Redesigning a minibinder against a cytidylyltransferase, one edit at a time

The target is 2-C-methyl-D-erythritol 4-phosphate cytidylyltransferase from Geovibrionaceae, possibly a single domain of it.

Target sequence: MRTHYLYQGAFLSVTAVIPAAGVGKRFGGDVKKQFAEFNGRSVLYYALKCLRDAYEFDEFLIGAGEDDFGTVNETADALGIRYRMIKGGDERWKTVLNCLLEVKSTHVLIHDAVRPFVPAEVTRDTIKTAEESGACICCVPVRETLKRVTPDGIEGTVDRNRYVLSHTPQVFELGRLLAAVMDAAGKKANPTDESMAMEMAGHRVKYVQSTPENIKITYSSDIELVKSLMGKYHGNI

Starting binder, a 79-residue minibinder: MLEQLKKVDFEGLSEEDAEKLRDALSFMYQSGEISPERLANILRILYEAPSPEFNRGLFSYMKSLAEDNPSLYKYFYGN

In silico complex, binder last:
């Protein structure tokens, strides 16, 4: 509570931030991963739909390259969400920072454009926990035996029960996250997710359980898994 | 806009660092290196949700930008 006079009884409001400016690998030709289509809609469409259906956000801020604005506008318009386009940067954290500087809500949710299957309860649990704590991510346990390596080989086996795999959405109080991202940028630390920036700034980050199906689409081999999940999360025609 | 920037209380910064930050932001606005919209959003945060943590983060970020920007360098690395 920075200003003593803004509001009686803290008001929770959340802006959804979707960094979608990546130039990542193409699926089957010249199409960026977030714009690959399944059942006539893009991966980005499904990621936005999952969030829209889970929570009433103040608005969506979608960070994209200017060449992609047309495609993103069509996608967001089809969902009927309240959104603004934000010019992305050449790195994910720069795109996120550009979006954060436009946020007017108390909290922000950050979600990967290539995660089209986040369950609504995971989104809501992450928001609820961040309302209480100021910082929450969703994650899954490590299922494989986890090895530490050097260039020369296996160094050892770590206790995988002390580790999780980070997913999005991630939810934070705006002021803390914005300060943390700016500080990380000032140190040239290049955090890989927003939780890392918060951790570097000395903030405790809580976590809730995600699901294995909340995948980050990375490889063309994910196509078959995407098709099998589509009916469960977004229905069939 | 510049008048609002002059009046900001940068809690958590020394007066010297606060002045560096004001001068750098003023220069960026006048030179067009920061858009009016971007500066307005920074000012909104500074006035509506003041925070020593945000002030220090903003200073750190601006100082980092100045390392590779000759026009800004003097505001942070001069005597």
């Amino acid at each position: 509570m920075r200003t003593h006079y803004l509001y009686q009884g803290a008001f929770l409001s959340v802006t959804a931030v979707i960094p979608a400016a990546g130039v990542g690998k193409r699926f089957g030709g010249d199409v960026k991963k977030q714009f690959a289509e399944f059942n006539g809609r893009s991966v980005l469409y499904y990621a936005l739909k999952c969030l829209r259906d889970a929570y009433e956000f103040d608005e969506f801020l979608i960070g994209a390259g200017e060449d992609d604005f047309g495609t993103v506008n069509e996608t967001a318009d089809a969902l009927g969400i309240r959104y603004r386009m934000i010019k992305g940067g050449d790195e994910r954290w720069k795109t996120v920072l550009n979006c954060l500087l436009e946020v007017k809500s108390t909290h922000v949710l950050i979600h990967d454009a290539v995660r089209p299957f986040v369950p609504a309860e995971v989104t809501r649990d992450t928001i609820k926990t961040a309302e209480e704590s100021g910082a929450c991510i969703c994650c899954v346990p490590v299922r494989e035996t986890l090895k530490r390596v050097t260039p020369d080989g296996i160094e050892g086996t770590v206790d995988r029960n002390r580790y999780v795999l980070s997913h999005t959405p991630q939810v934070f109080e705006l002021g803390r996250l914005l300060a943390a991202v700016m500080d990380a940028a000032g140190k040239k630390a290049n955090p890989t997710d927003e939780s890392m920036a918060m951790e570097m700034a000395g903030h405790r980050v809580k976590y809730v359980q995600s699901t294995p199906e909340n995948i980050k689409i990375t490889y063309s081999s994910d196509i078959e898994l995407v098709k099998s999940l589509m009916g469960k999360y977004h229905g069939n025609i | 806009m510049l008048e609002q920037l002059k009046k900001v209380d940068f809690e958590g910064l020394s007066e010297e660092d606060a002045e560096k930050l004001r001068d750098a932001l003023s220069f960026m606005y006048q030179s067009g290196e920061i858009s009016p919209e971007r500066l307005a959003n920074i000012l909104r945060i500074l006035y509506e949700a003041p925070s020593p943590e945000f002030n220090r983060g903003l200073f750190s970020y601006m100082k980092s930008l100045a390392e590779d920007n000759p026009s800004l360098y003097k505001y942070f690395y001069g005597n």

Both the complexes and the binding outcomes described here were computed from models, and none of them was measured.

The first candidate carried N to I at position 41, on helix 3 of the binder. It was predicted to be affinity-reducing against the parent, which here was the starting design. N41 had made side-chain hydrogen bonds to the backbone of the target's L101 and to the target's E102. I41 only rested against E102. Isoleucine cannot form hydrogen bonds through its side chain, so the likely cost was the loss of both polar links, with a greasy group left beside an acid. The parent kept N41.

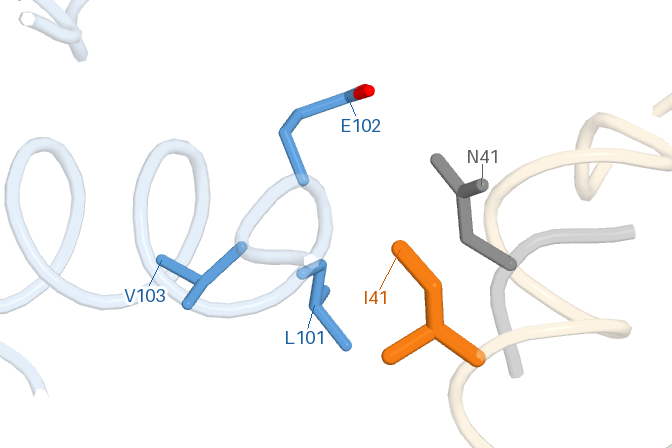
N to I at position 41, with the old side chain in gray, the new one in orange and the target's L101, E102 and V103 in blue. In every panel, a dashed line is a polar contact in that particular model; the text follows the consensus of the predictions, so the two can differ.

The next candidate had Y to T at position 47, also on helix 3. The predicted affinity annotation was no departure from the parent. Neither the tyrosine nor the threonine held a steady contact with the target. Swapping a large aromatic for a small polar residue probably mattered little because the position does not take part in the interface. The edit was not carried forward.

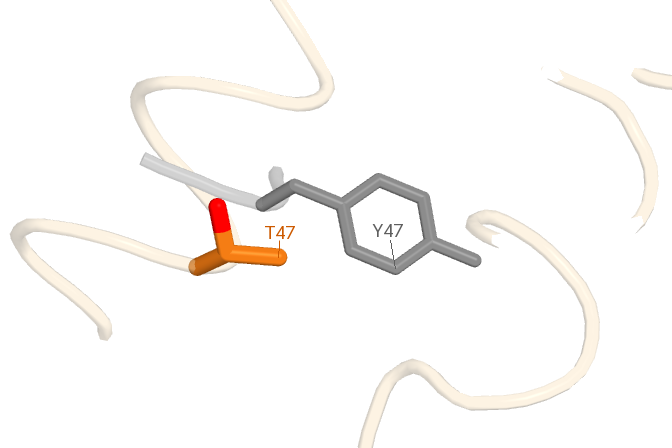
Y to T at position 47, where no target residue is close enough to be drawn.

Then came A to V at position 49, in a loop of the binder. It likely made the binder neither tighter nor looser than the parent, according to the prediction. A49 had no steady target contact, and V49 came only within grazing distance of the target's Y7 and G175. Valine is just slightly larger than alanine, and the little extra surface it offered seems to have been too small to count. A49 stayed.

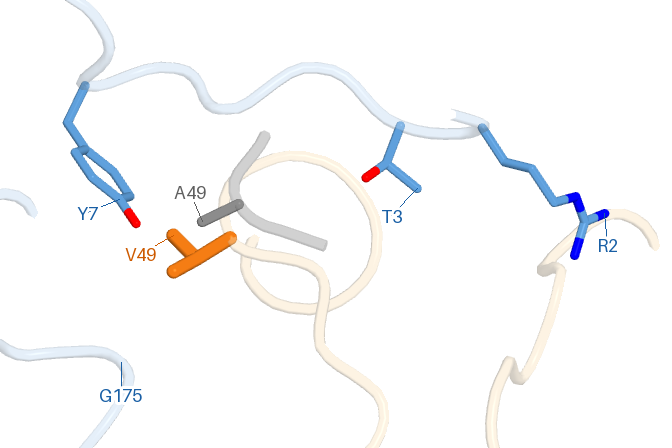
A to V at position 49, with the target's R2, T3, Y7 and G175 drawn.

F to M at position 76, on helix 5, followed. Its predicted consequence for complex formation was a gain, and the edit was carried into the new parent. The contacts do not readily explain this. Neither F76 nor M76 touched the target steadily, so any benefit had to be indirect. The one recorded change was on helix 3, where N41 added a hydrogen bond to the backbone of the target's V103 while keeping its bond to the backbone of L101. Whether that shift caused the gain cannot be told from the model.

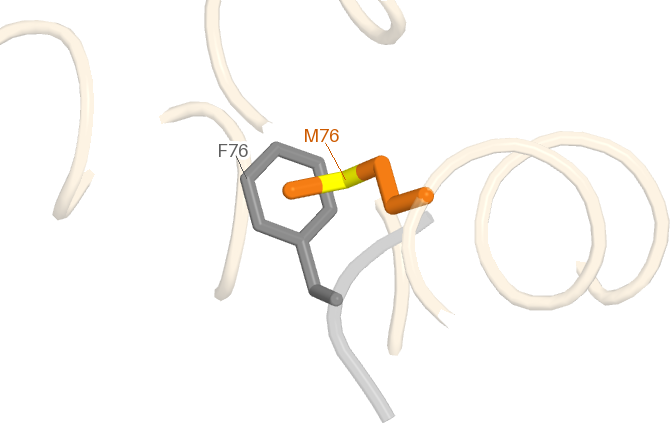
F to M at position 76, with the old binder laid onto the new pose and no target residue close enough to be drawn.

On the parent with M76, the next candidate tested R to M at position 38, on helix 3. It was classified, again by prediction, as affinity-reducing. R38 had packed on the target's L101 and formed a salt bridge with its E102. M38 still packed on both residues but carried no charge to pair with the acid, which is the likeliest reason for the decline. Elsewhere S64 gained a hydrogen bond to the backbone of A185, while N41 lost its bond to the backbone of V103. The parent kept R38.

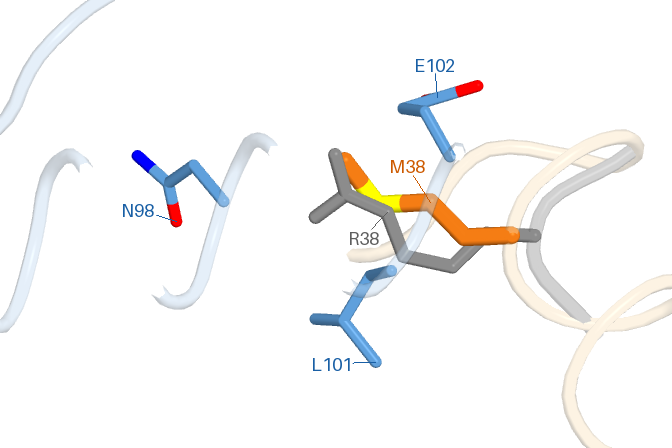
R to M at position 38, with the target's N98, L101 and E102 drawn.

The candidate after that had L to K at position 58, on helix 4. The predicted affinity annotation was a large decline from the parent. L58 had sat against the target's M182, one greasy side chain on another. With K58 the model no longer settled on a trustworthy arrangement of the two proteins, so no new contacts can be read. A charged lysine is a poor match for a hydrophobic methionine, and that probably explains the result. L58 was retained.

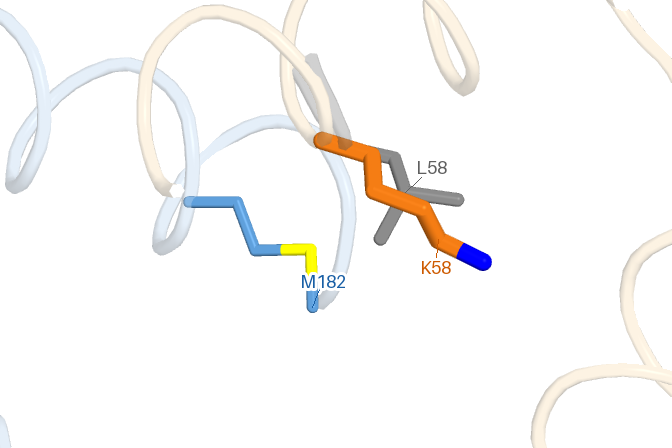
L to K at position 58, with the target's M182 drawn.

F to Y at position 54, one helical turn earlier on helix 4, was tried next. It likely made the binder looser than the parent, by prediction. F54 had packed on the target's L178, A179 and M182, and Y54 packed on the same three. The contacts at the position therefore do not account for the decline, though I42 on helix 3 did lose its packing on L101. One plausible reason is that the tyrosine brought a polar hydroxyl to a mostly greasy patch. F54 stayed in the parent.

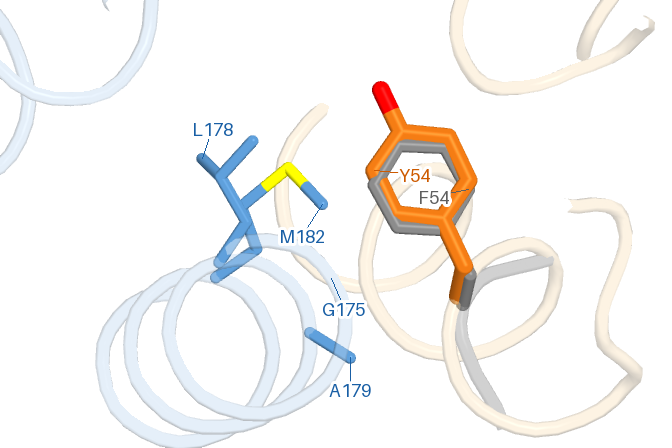
F to Y at position 54, with the target's G175, L178, A179 and M182 drawn.

Position 38 came up again, this time with R to S. The predicted consequence for complex formation was no difference from the parent. R38's packing on L101 and its salt bridge with E102 gave way to a single hydrogen bond from S38 to E102. R44 also lost its packing on the target's K104. Serine is short and uncharged, but unlike methionine it kept a polar link to the acid, which may be why it held level where M38 did not. The arginine was kept.

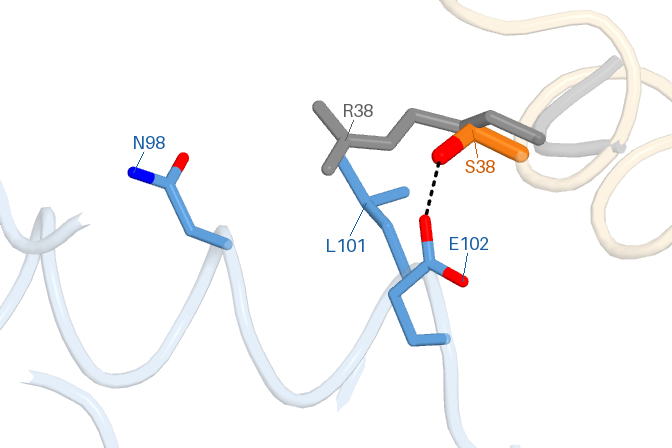
R to S at position 38, with the target's N98, L101 and E102 drawn.

The following candidate introduced G to K at position 57, on helix 4. It was predicted to be strongly affinity-reducing. G57 had only skimmed the target's A179, M182 and D183, and with K57 the model gave no dependable pose. Glycine has no side chain, so the helix could run close to the target here. A long lysine probably had no room, even with the acidic D183 nearby. G57 remained.

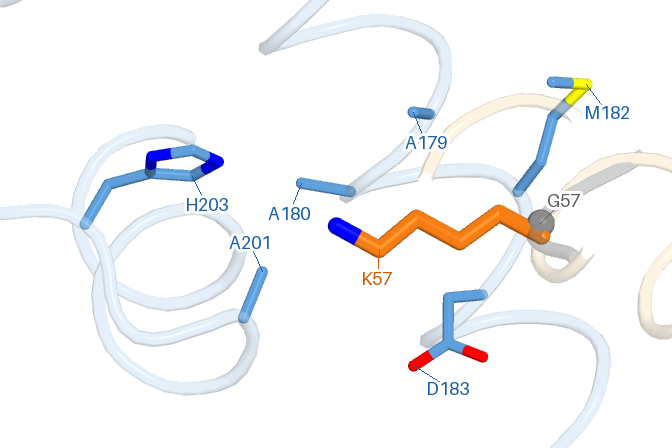
G to K at position 57, with the variant laid onto the earlier design's pose and the target's A179, A180, M182, D183, A201 and H203 drawn.

Y to T at position 61, further along helix 4, was the next edit. The predicted affinity annotation was a large decline from the parent. Y61 had spread its ring over the target's L97, M182 and A185. T61 left the model without a reliable docked arrangement. Threonine is much smaller and has no aromatic ring, so it probably could not cover that hydrophobic surface. The parent kept Y61.

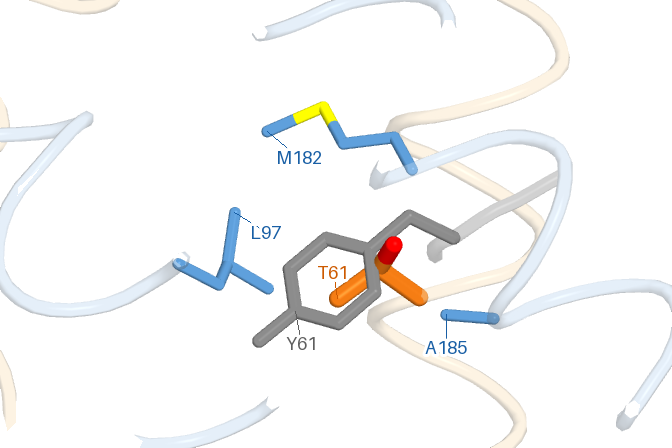
Y to T at position 61, with the target's L97, M182 and A185 drawn.

N to D at position 41 returned to helix 3. The edit likely made the binder much looser than the parent, by prediction. N41 had hydrogen-bonded to the backbone of the target's L101 and V103. D41 made neither bond and instead placed a negative charge close to the target's E102. R44 also lost its packing on K104. Asparagine and aspartate are nearly the same size, so repulsion between the two acids is the likeliest cause. N41 was kept once more.

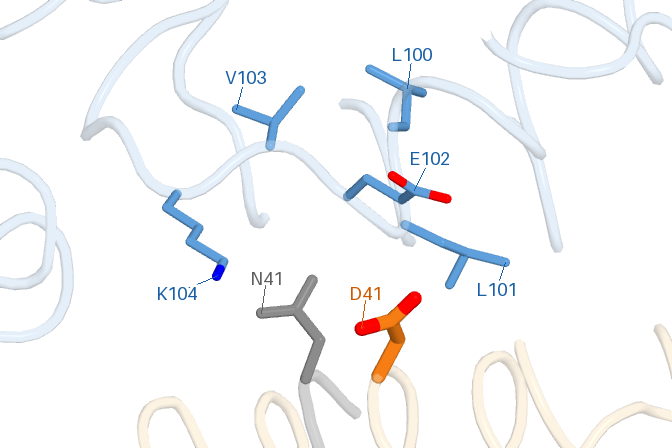
N to D at position 41, with the target's L100, L101, E102, V103 and K104 drawn.

Next was E to W at position 53, near the start of helix 4. The predicted consequence for complex formation was no difference. E53 had hydrogen-bonded to the target's H203 and packed on it, whereas W53 only packed on it. On helix 3, E37 gained packing on K104, R38 on E102 and I45 on L174. The aromatic surface, with those extra contacts, may simply have offset the missing hydrogen bond. E53 stayed for the time being.

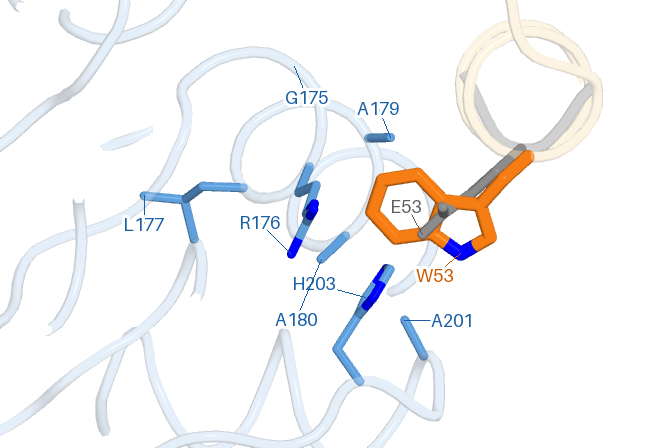
E to W at position 53, with the target's G175, R176, L177, A179, A180, A201 and H203 drawn.

E to K at position 53 tested the same site with the opposite charge. It was predicted to be affinity-enhancing, and K53 joined M76 in the new parent. The glutamate's contacts with H203 were replaced by a hydrogen bond from K53 to the backbone of the target's A201. R38 gained packing on E102, while N41 lost its bond to the backbone of V103. The new polar link to A201, which the tryptophan did not make, is a reasonable explanation for the gain, though not a proven one.

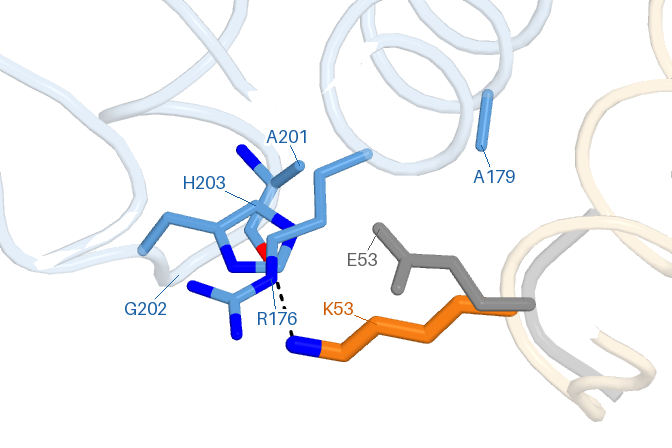
E to K at position 53, with the target's R176, A179, A201, G202 and H203 drawn.

On that parent, S to G at position 64, toward the end of helix 4, was tried. The predicted affinity annotation was an improvement over the parent, and G64 was carried forward. Position 64 itself says little: S64 had lain at the edge of the target's A185, G186 and K188, and G64 stayed at the edge of G186 and K188. The visible change was one turn back, where S60 now packed on the target's D183 and hydrogen-bonded to both its side chain and its backbone. Removing a side chain may have let the helix settle into a better position.

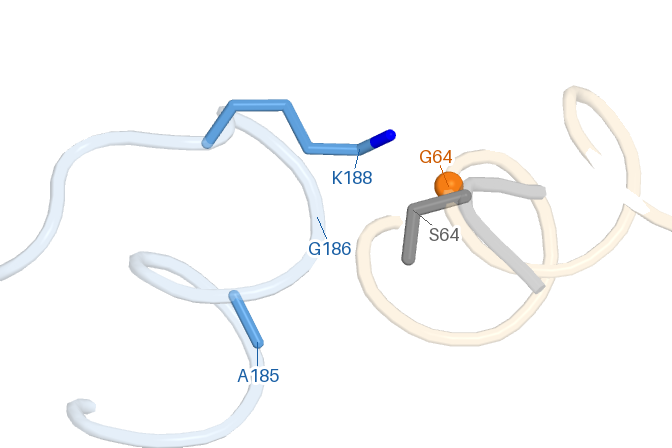
S to G at position 64, with the target's A185, G186 and K188 drawn.

With M76, K53 and G64 in the parent, R to M at position 44 on helix 3 was examined. It likely made the binder much looser, by prediction. R44 had hydrogen-bonded to the backbone of the target's V103 and packed on K104, but M44 held no steady contact. R38 also lost its packing on E102. Since the S38 candidate had held level without the K104 packing, the missing hydrogen bond to V103 is the likelier cost. R44 was kept.

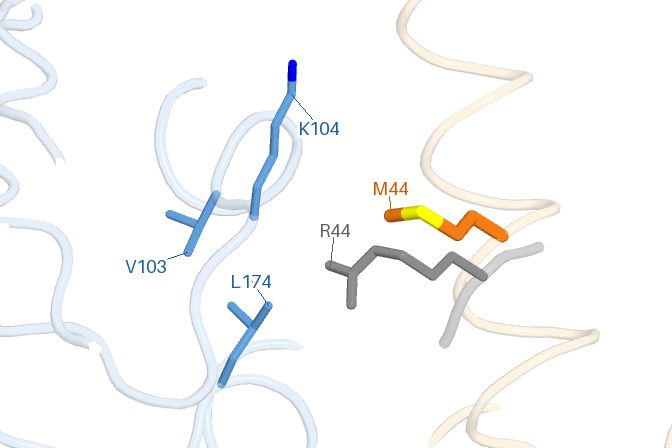
R to M at position 44, with the target's V103, K104 and L174 drawn.

The overall best design was therefore the starting binder with F76M, E53K and S64G, predicted to bind far better than the start.

Final binder sequence: MLEQLKKVDFEGLSEEDAEKLRDALSFMYQSGEISPERLANILRILYEAPSPKFNRGLFSYMKGLAEDNPSLYKYMYGN

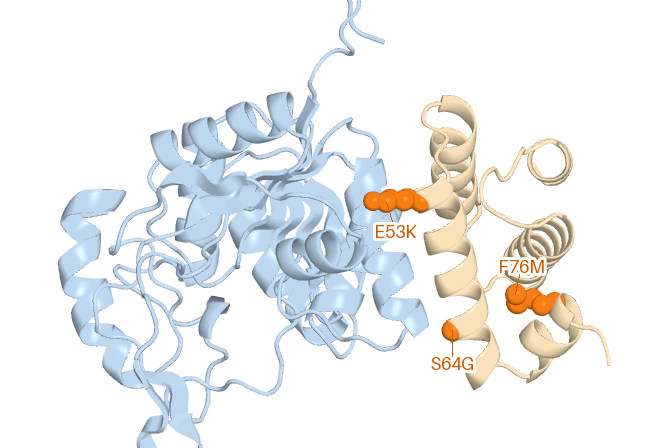
The whole final complex, with the target in pale blue, the binder in pale orange and the side chains that differ from the start as orange spheres.

Taken together, the predictions favor a binder that lays two helices on this target, each doing a different job. Helix 3 faces the stretch from L101 to K104 and needs polar side chains. Position 41 favors a neutral asparagine that can hydrogen-bond to the backbone, since isoleucine lost those bonds and aspartate set a negative charge near E102. Position 44 favors arginine, bonded to the backbone of V103. Position 38 seems to need a polar partner for E102: arginine and serine were level, while methionine fell behind.

Helix 4 covers the greasy patch around L97, L178, A179, M182 and A185. The predictions favor phenylalanine at 54, leucine at 58 and a large aromatic such as tyrosine at 61, with glycine at 57 where the helix runs close. Lysine at 57 or 58 is best avoided, as is a small residue at 61. At the edges of this patch, lysine suits position 53, near A201 and H203, and glycine suits position 64, perhaps by helping S60 reach D183. E67 and D68 pair with K188 in the final model, but neither was varied, so their importance is untested. Positions 47 and 49 tolerated the one change tried at each. The gain from methionine at 76, away from the interface, is a reminder that not every predicted improvement can be read from the contacts.